Researcher: The target is a DUF2236 domain-containing protein from Burkholderiaceae.

Target sequence: MAATINDLATRVLQKLRVLSVGQTAYPEDMEIAKQKIRAAHASFRKDERVRWTISSLPEAAEEPYVLLAAYFCAPEFRKQADPSWVTFAEREINAIIQTPMSGAPVYTEYF

Starting minibinder sequence: GSSSSSEEERRREALEERKQVLQFLIRYAAVLLAVFKFPSEADKEAARKQKEEYERQLAEVEEELAQ

Here is the predicted structure of the unmutated complex.
Amino acid sequence: MAATINDLATRVLQKLRVLSVGQTAYPEDMEIAKQKIRAAHASFRKDERVRWTISSLPEAAEEPYVLLAAYFCAPEFRKQADPSWVTFAEREINAIIQTPMSGAPVYTEYF
Amino acid sequence: GSSSSSEEERRREALEERKQVLQFLIRYAAVLLAVFKFPSEADKEAARKQKEEYERQLAEVEEELAQ
Repeated sequence: MAATINDLATRVLQKLRVLSVGQTAYPEDMEIAKQKIRAAHASFRKDERVRWTISSLPEAAEEPYVLLAAYFCAPEFRKQADPSWVTFAEREINAIIQTPMSGAPVYTEYF
Repeated sequence: GSSSSSEEERRREALEERKQVLQFLIRYAAVLLAVFKFPSEADKEAARKQKEEYERQLAEVEEELAQ
């Protein structure tokens, strides 16, 4: 089951320690996180090989979206961010778009 | 009239959204150019030129918003 934009936004706030386990997020905080997630998606879909939507993220893309959005949310919440979140996101999205959608050939030594 | 005011509001909202996306793209590219290990100098130069293009587009959007 694909993560929703609300699920991703919640993870962004948790990554930044704006939201603790058991807390309900403020609507305005959720909106900031969602805006950065949408911007991250707009950035990635500049590459035509990005064919998914936010509602249909490959599982492997979830953390890249969360970390990239968190990096750019951090100033809004006066939190520190790590540039490695950005490089991780770039690397992982590139790996997804370079993987064939039909999967790699299964090795079958003429079996 | 209200119809003219609605049109201007929609126009400004579209421009603000585009501004936000361009600012994000520029900042994202800036971080990559600073810390990402590009596969080649050609890839890095292409990223630099793309960032410059986003900056040009942002200047155009900001000019339109100032009108």

Modeller: Every structure and binding outcome here is a computational prediction, not an experimental measurement.

Researcher: What does F24Q, in the binder's first helix, do?

Modeller: It is predicted to impair binding severely. In the parent sequence, F24 lies against the target's K36, A39, A40, S43, L68 and F72, whereas the glutamine variant has no reliable placement. A polar amide probably cannot replace a ring on this largely nonpolar patch.

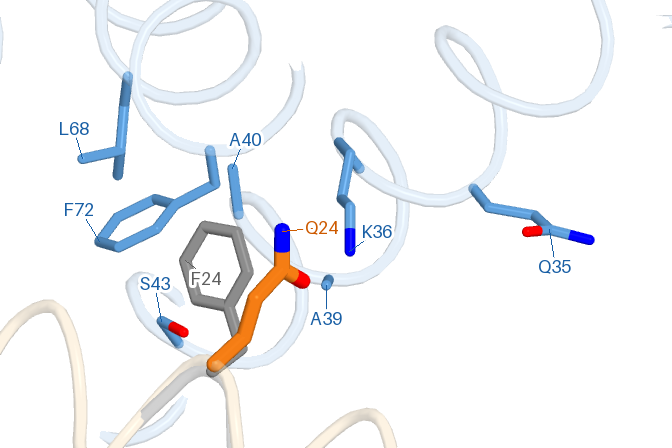
F24Q overlaid on the parent pose, with the old side chain gray, the new one orange, and target residues, including A39, A40, L68 and F72, blue. Only one of the repeated predictions is pictured each time, with dashes for its possible hydrogen bonds; the text counts only contacts that most of the models share.

Researcher: And Y28F, one turn along that helix?

Modeller: This mutation is also predicted to impair binding greatly. Y28 nestles among the target's S43, F44, L68, F72 and V86 and hydrogen-bonds to its E90. Phenylalanine lacks the hydroxyl for that bond, which may matter in this sequence, but the variant's position is too uncertain to establish the cause.

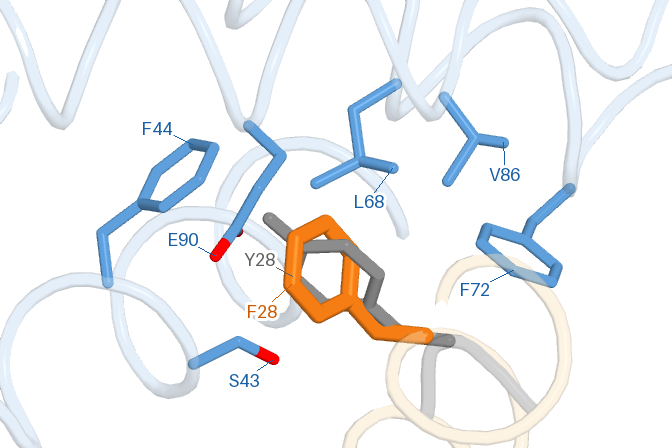
Y28F overlaid on the parent pose, with target S43, F44, L68, F72, V86 and E90.

Researcher: What about F24Y, L25I and Y28T, together with Y54R in the second helix?

Modeller: Predicted binding is heavily impaired, and no dependable pose emerges. In the parent sequence, L25 meets the target's S43 and K46, and Y54 grazes that lysine. Losing the ring at 28 while adding a hydroxyl at 24 could spoil the packing, though no single mutation can be blamed.

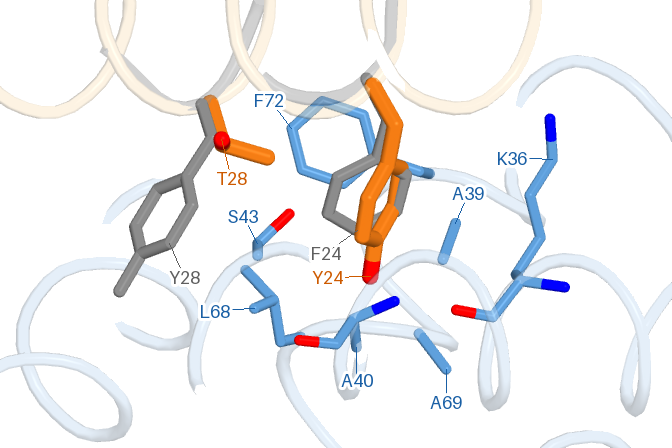
F24Y and Y28T superimposed on the parent pose, near target A39, A40, S43, L68 and F72.

Researcher: How does Q20H fare, earlier in the first helix?

Modeller: It is predicted to impair binding sharply. Q20 has no lasting contact with the target, and the histidine variant cannot be placed with confidence, so the contacts do not explain this result.

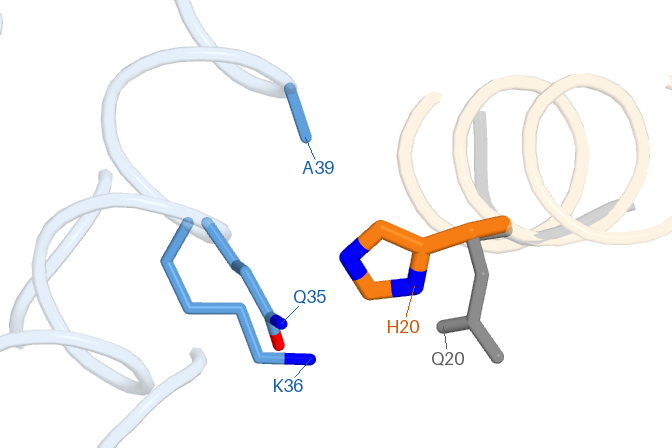
Q20H overlaid on the parent pose, beside target Q35, K36 and A39.

Researcher: Suppose the binder takes L25A, Y28N, L32I and Y54Q.

Modeller: The prediction is greatly impaired binding. L32 originally rests against the target's V86 and E90, but this variant's contacts are unresolved. Changing that leucine's branching, trimming L25 and replacing both tyrosines with amides plausibly gives up too much nonpolar packing.

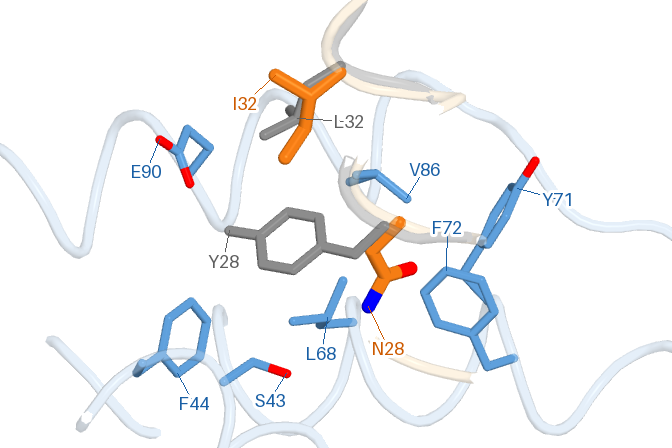
Y28N and L32I laid over the parent pose, with target F44, L68, F72, V86 and E90.

Researcher: What happens with R27K in the first helix?

Modeller: Binding is predicted to be badly impaired. R27 lies against the target's F72, and with lysine no convincing arrangement appears. Both are positive, so arginine's reach or its flat guanidinium group, well suited to an aromatic face, may be what counts.

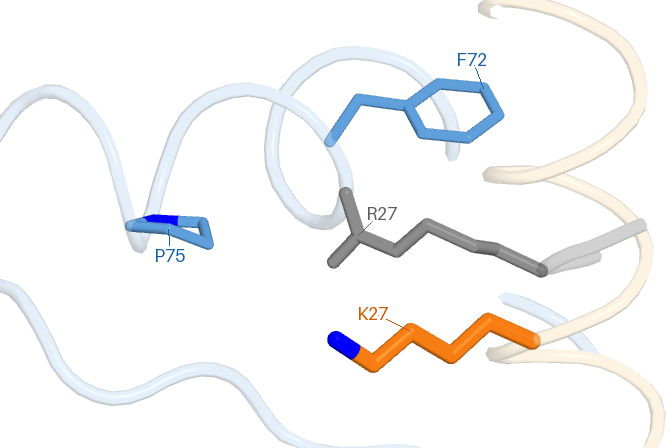
R27K with target F72 and P75.

Researcher: And the combination R18E, Q20H, Y28F and A47K?

Modeller: It is predicted to improve binding, and becomes the parent sequence. H20 now reaches the target's Q35 and K36, where glutamine had no steady partner. F28 keeps the tyrosine's packing without the hydrogen bond to target E90. K47, on the second helix, just brushes E90, and position 18 has no stable contact before or after.

Q20H and Y28F each hurt alone, so their effects evidently depend on the surrounding sequence, and that hydrogen bond is dispensable here. A lysine near E90 might compensate, but no variant isolates it.

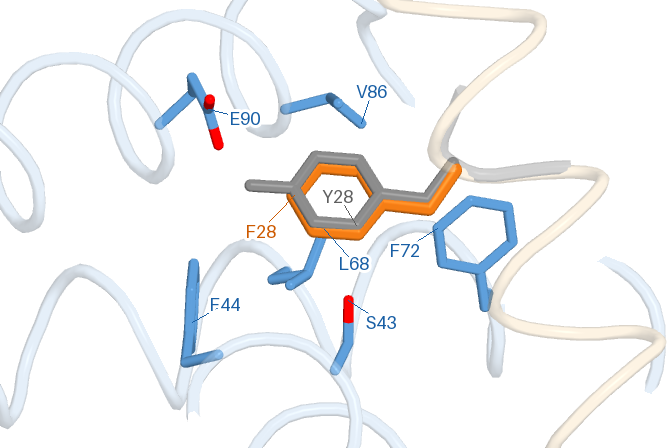
Y28F among target S43, F44, L68, F72, V86 and E90.

Researcher: From that parent sequence, what do F24Y, F36Y, K47F and Y54F do?

Modeller: They are predicted to impair binding drastically, leaving no trustworthy pose. Beforehand, F36 in the binder's loop sits against the target's T87, E90 and R91, and Y54 against its K46. New hydroxyls at 24 and 36 may be costly to bury, and the positive charge at 47 disappears too. These effects cannot be separated.

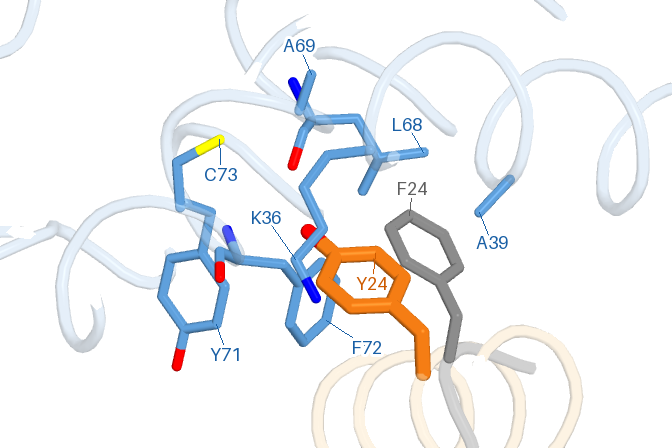
F24Y overlaid on the parent pose, near target K36, A39, L68, Y71 and F72.

Researcher: What about F28S alone?

Modeller: Modelled binding is severely impaired. The ring fills the space among the target's S43, F44, L68, F72 and V86, while serine only skims L68, F72 and V86. Binder F24 also loses target K36. The binder's V31 and L32 gain contact with target P83 and T87 respectively, and K47 forms a salt bridge to target E90, but these apparently cannot make up for the missing hydrophobic bulk.

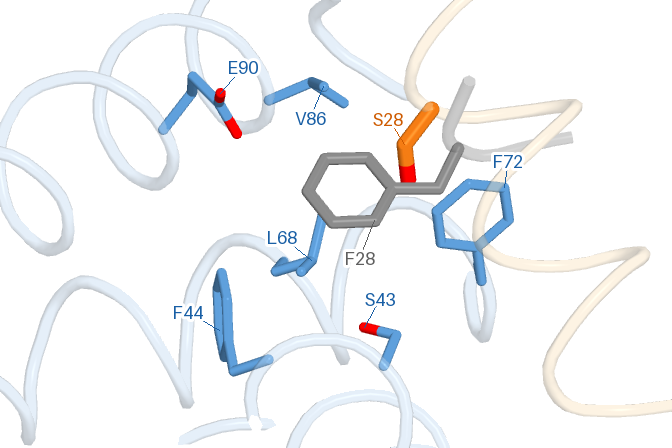
F28S with target S43, F44, L68, F72 and V86.

Researcher: How does a variant with E17Q, H20E, L25E and F36V compare?

Modeller: It is predicted to impair binding greatly. The binder shifts, E20 loses the histidine's contacts with target Q35 and K36, and V36 keeps only a light touch on target T87. F24 also parts from target K36, while position 17 stays unengaged. E25 retains the leucine's contacts and adds a hydrogen bond to target S43, and F28 gains target E90, but the losses at both ends of the interface seem to outweigh that.

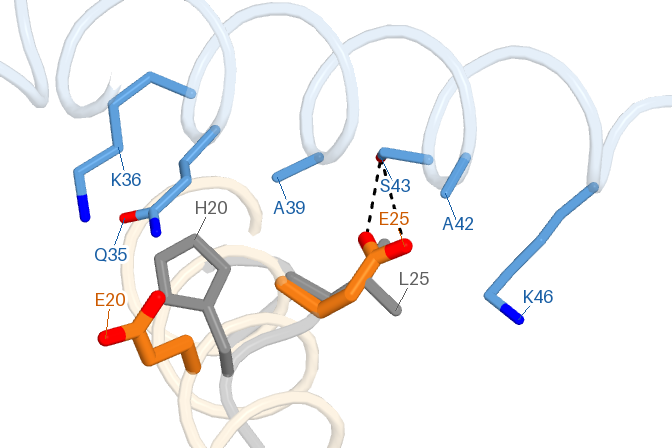
L25E and H20E beside target Q35, K36, S43 and K46.

Researcher: What does R27G do?

Modeller: It impairs predicted binding. Arginine leans on the target's F72, despite sitting near the like charge of target K36. Glycine makes no steady contact, and the binder adopts a different pose. As with lysine, losing arginine's fit against the ring is a plausible cause, and glycine may also loosen the helix.

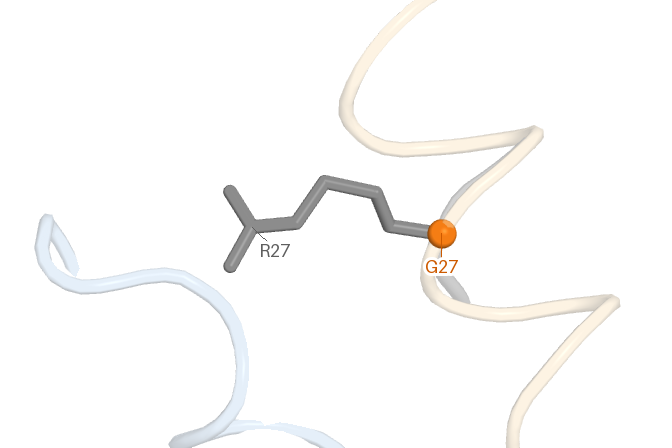
R27G, with the parent binder laid onto the variant's pose.

Researcher: And L25K, in the first helix?

Modeller: This mutation is predicted to improve binding and is carried into the parent sequence. Leucine contacts the target's S43 and K46, whereas lysine lies along A42 and S43. Binder F24 meanwhile loses target S43. Lysine's methylene chain may supply packing while its charged tip stays in water, though this small rearrangement does not clearly explain the gain.

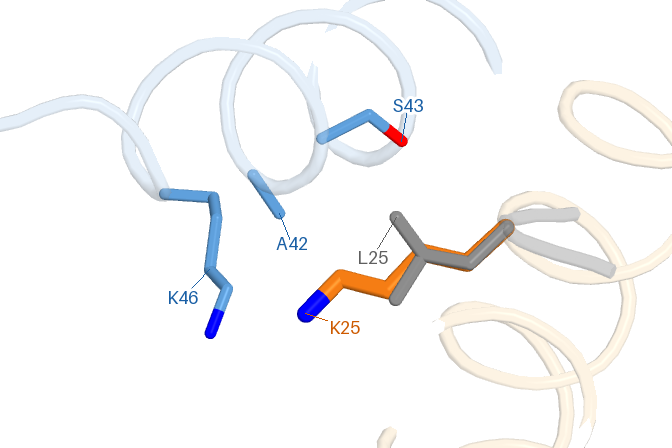
L25K with target A42, S43 and K46.

Researcher: What follows from V21I, F24Y, F28M and V35Y, all in that helix?

Modeller: Computed binding is heavily impaired. In a shifted pose, Y24 has no stable contact, M28 meets only the target's E90, and R27 leaves target F72 and K36. The faint contacts of V21 with target A39 and A42, and of V35 with target P83 and T87, also vanish. Replacing both central phenylalanines is a likely cause, although the larger side chains at 21 and 35 could contribute.

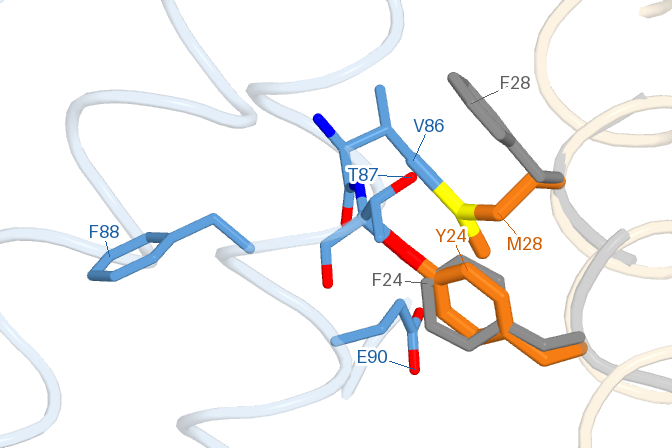
F24Y and F28M, with the parent binder laid onto the variant's pose, near target V86, T87, F88 and E90.

Researcher: How about H20F, F24W, K25R and F28I?

Modeller: Together they are predicted to impair binding severely. In the parent sequence, H20 meets target Q35, K25 meets target A42 and S43, and both phenylalanines share target L68 and F72. The variant has no credible placement. A bulkier ring at 24 beside a branched residue at 28 may fit poorly despite being hydrophobic, but neither is tested alone.

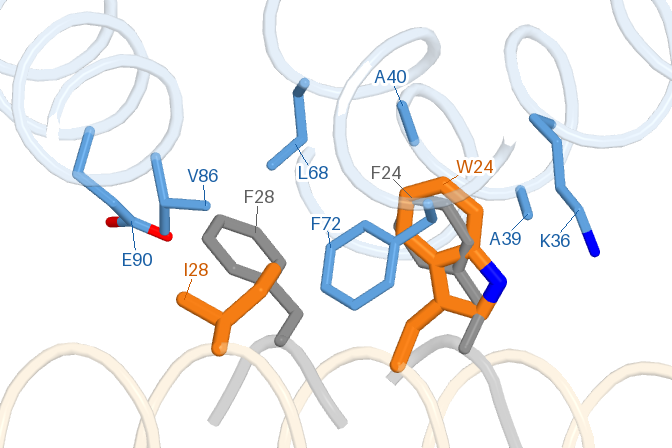
F24W and F28I with target A39, A40, L68, F72 and V86.

Researcher: What is the effect of V35H, at the end of the first helix?

Modeller: Predicted binding is about the same, so valine stays. V35 only grazes the target's P83 and T87. Histidine settles against P83, as does binder V31, but extra contact at this edge seems to add little.

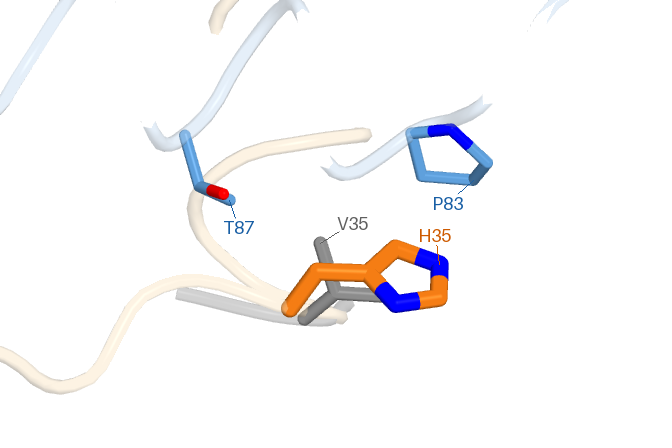
V35H beside target P83 and T87.

Researcher: And K25M?

Modeller: It leaves predicted binding essentially unchanged, and lysine is kept. Methionine trades the target's A42 for K46 while holding S43, much like the original leucine. Since it matches lysine without a charge, a long, unbranched side chain may be what suits this position.

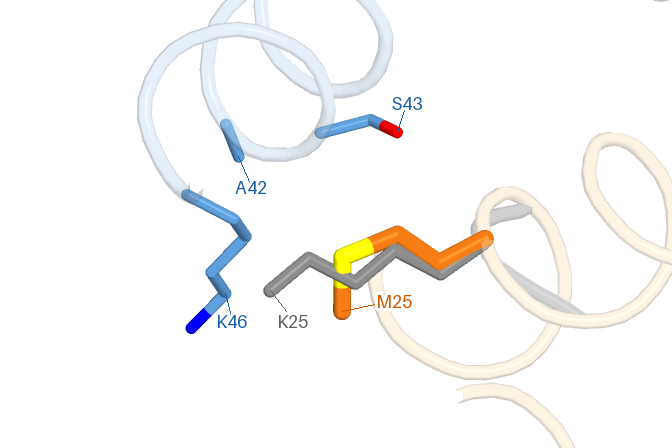
K25M with target A42, S43 and K46.

Researcher: What does Y54V do in the second helix?

Modeller: No real change in binding is predicted, and the parent sequence stands. Tyrosine's slight contact with target K46 is lost. Elsewhere, binder E17 gains a salt bridge to target R38, while binder K47 approaches the like charge of target K46. Those changes might offset each other, and the ring at 54 appears to contribute little.

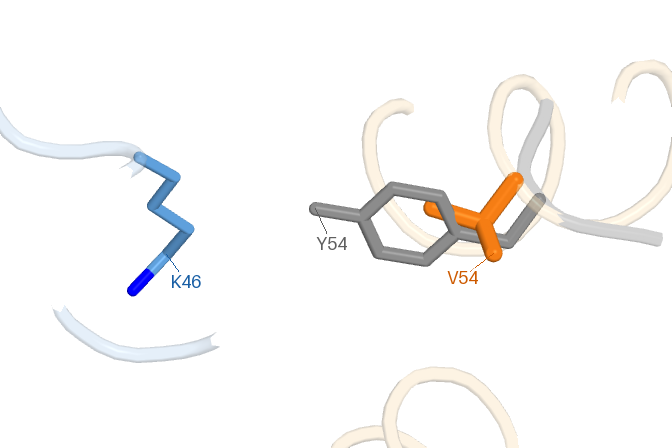
Y54V with target K46.

Researcher: What about E17K, F24I, L32N and K47I?

Modeller: This variant is predicted to impair binding greatly, and where it would sit is unclear. It removes the ring at 24 and puts a polar amide where L32 covers target V86. It also places a positive charge where E17 skims target Q35 and R38, and takes one away near target E90. Any of these could contribute.

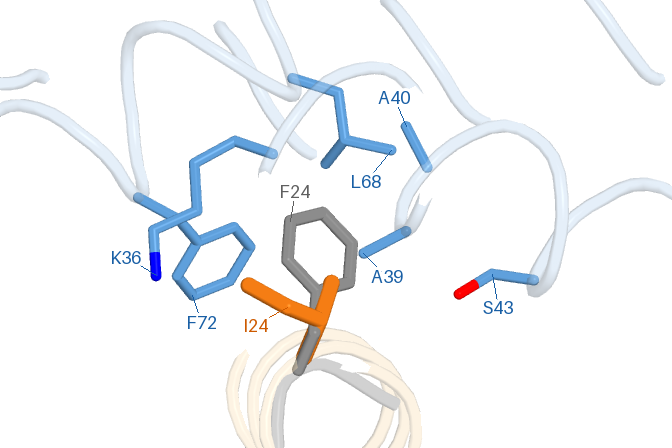
F24I overlaid on the parent pose, with target K36, A39, A40, L68 and F72.

Researcher: And Q50D, in the second helix?

Modeller: Binding is predicted to hold about level, so the mutation is not kept. Glutamine hardly reaches the target's K46, while aspartate rests against it. The charges are complementary, but no salt bridge appears, and exposure to water may weaken their attraction.

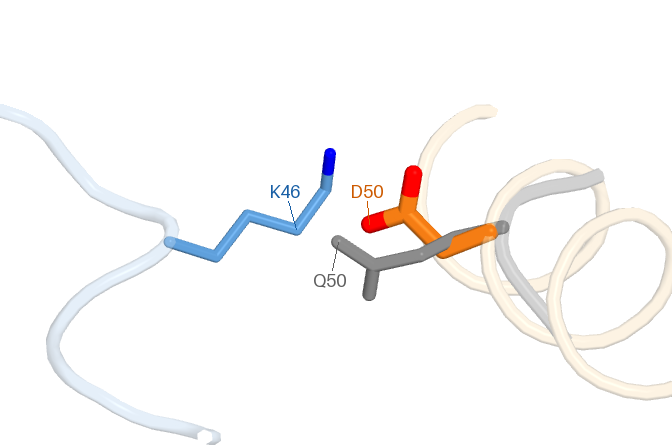
Q50D beside target K46.

Researcher: Which design comes out best overall?

Modeller: The one carrying R18E, Q20H, L25K, Y28F and A47K. It is predicted to improve binding greatly over the starting design, and its interface is modelled with confidence.

Final sequence: GSSSSSEEERRREALEEEKHVLQFKIRFAAVLLAVFKFPSEADKEAKRKQKEEYERQLAEVEEELAQ

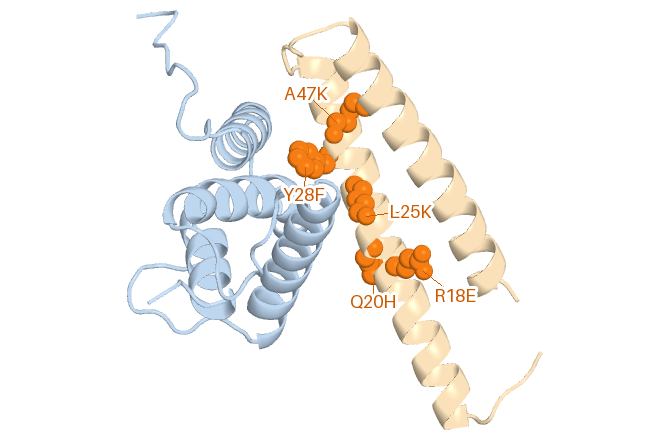
The whole final complex, with the target pale blue, the binder pale orange and the side chains that differ from the start as orange spheres.

Researcher: So what does this target want from a binder?

Modeller: The predictions favor a helix presenting phenylalanines at 24 and 28 to the target's L68 and F72, with F24 extending to target A39 and A40, and F28 to target F44 and V86. They favor arginine at 27 against target F72, too. Nonpolar side chains continue the interface, although none is tested alone: V31 on target Y71 and V86, L32 on target V86 and E90, and the loop's F36 on target T87, E90 and R91.

At the rim, binder position 25 does best with a long, flexible lysine or methionine beside target S43. H20, against target Q35, and F28 are favored as part of a set with E18 and K47, rather than as single mutations of the starting design. Binder positions 35, 50 and 54 each tolerate the single mutation tried there, without gain.

The predictions argue against small or polar replacements for the central rings, against lysine or glycine at 27, and against giving up central packing for polar contacts at the edge. Every variant that replaces F24, even with another aromatic residue, has far poorer predicted binding, though only glutamine is tried on its own.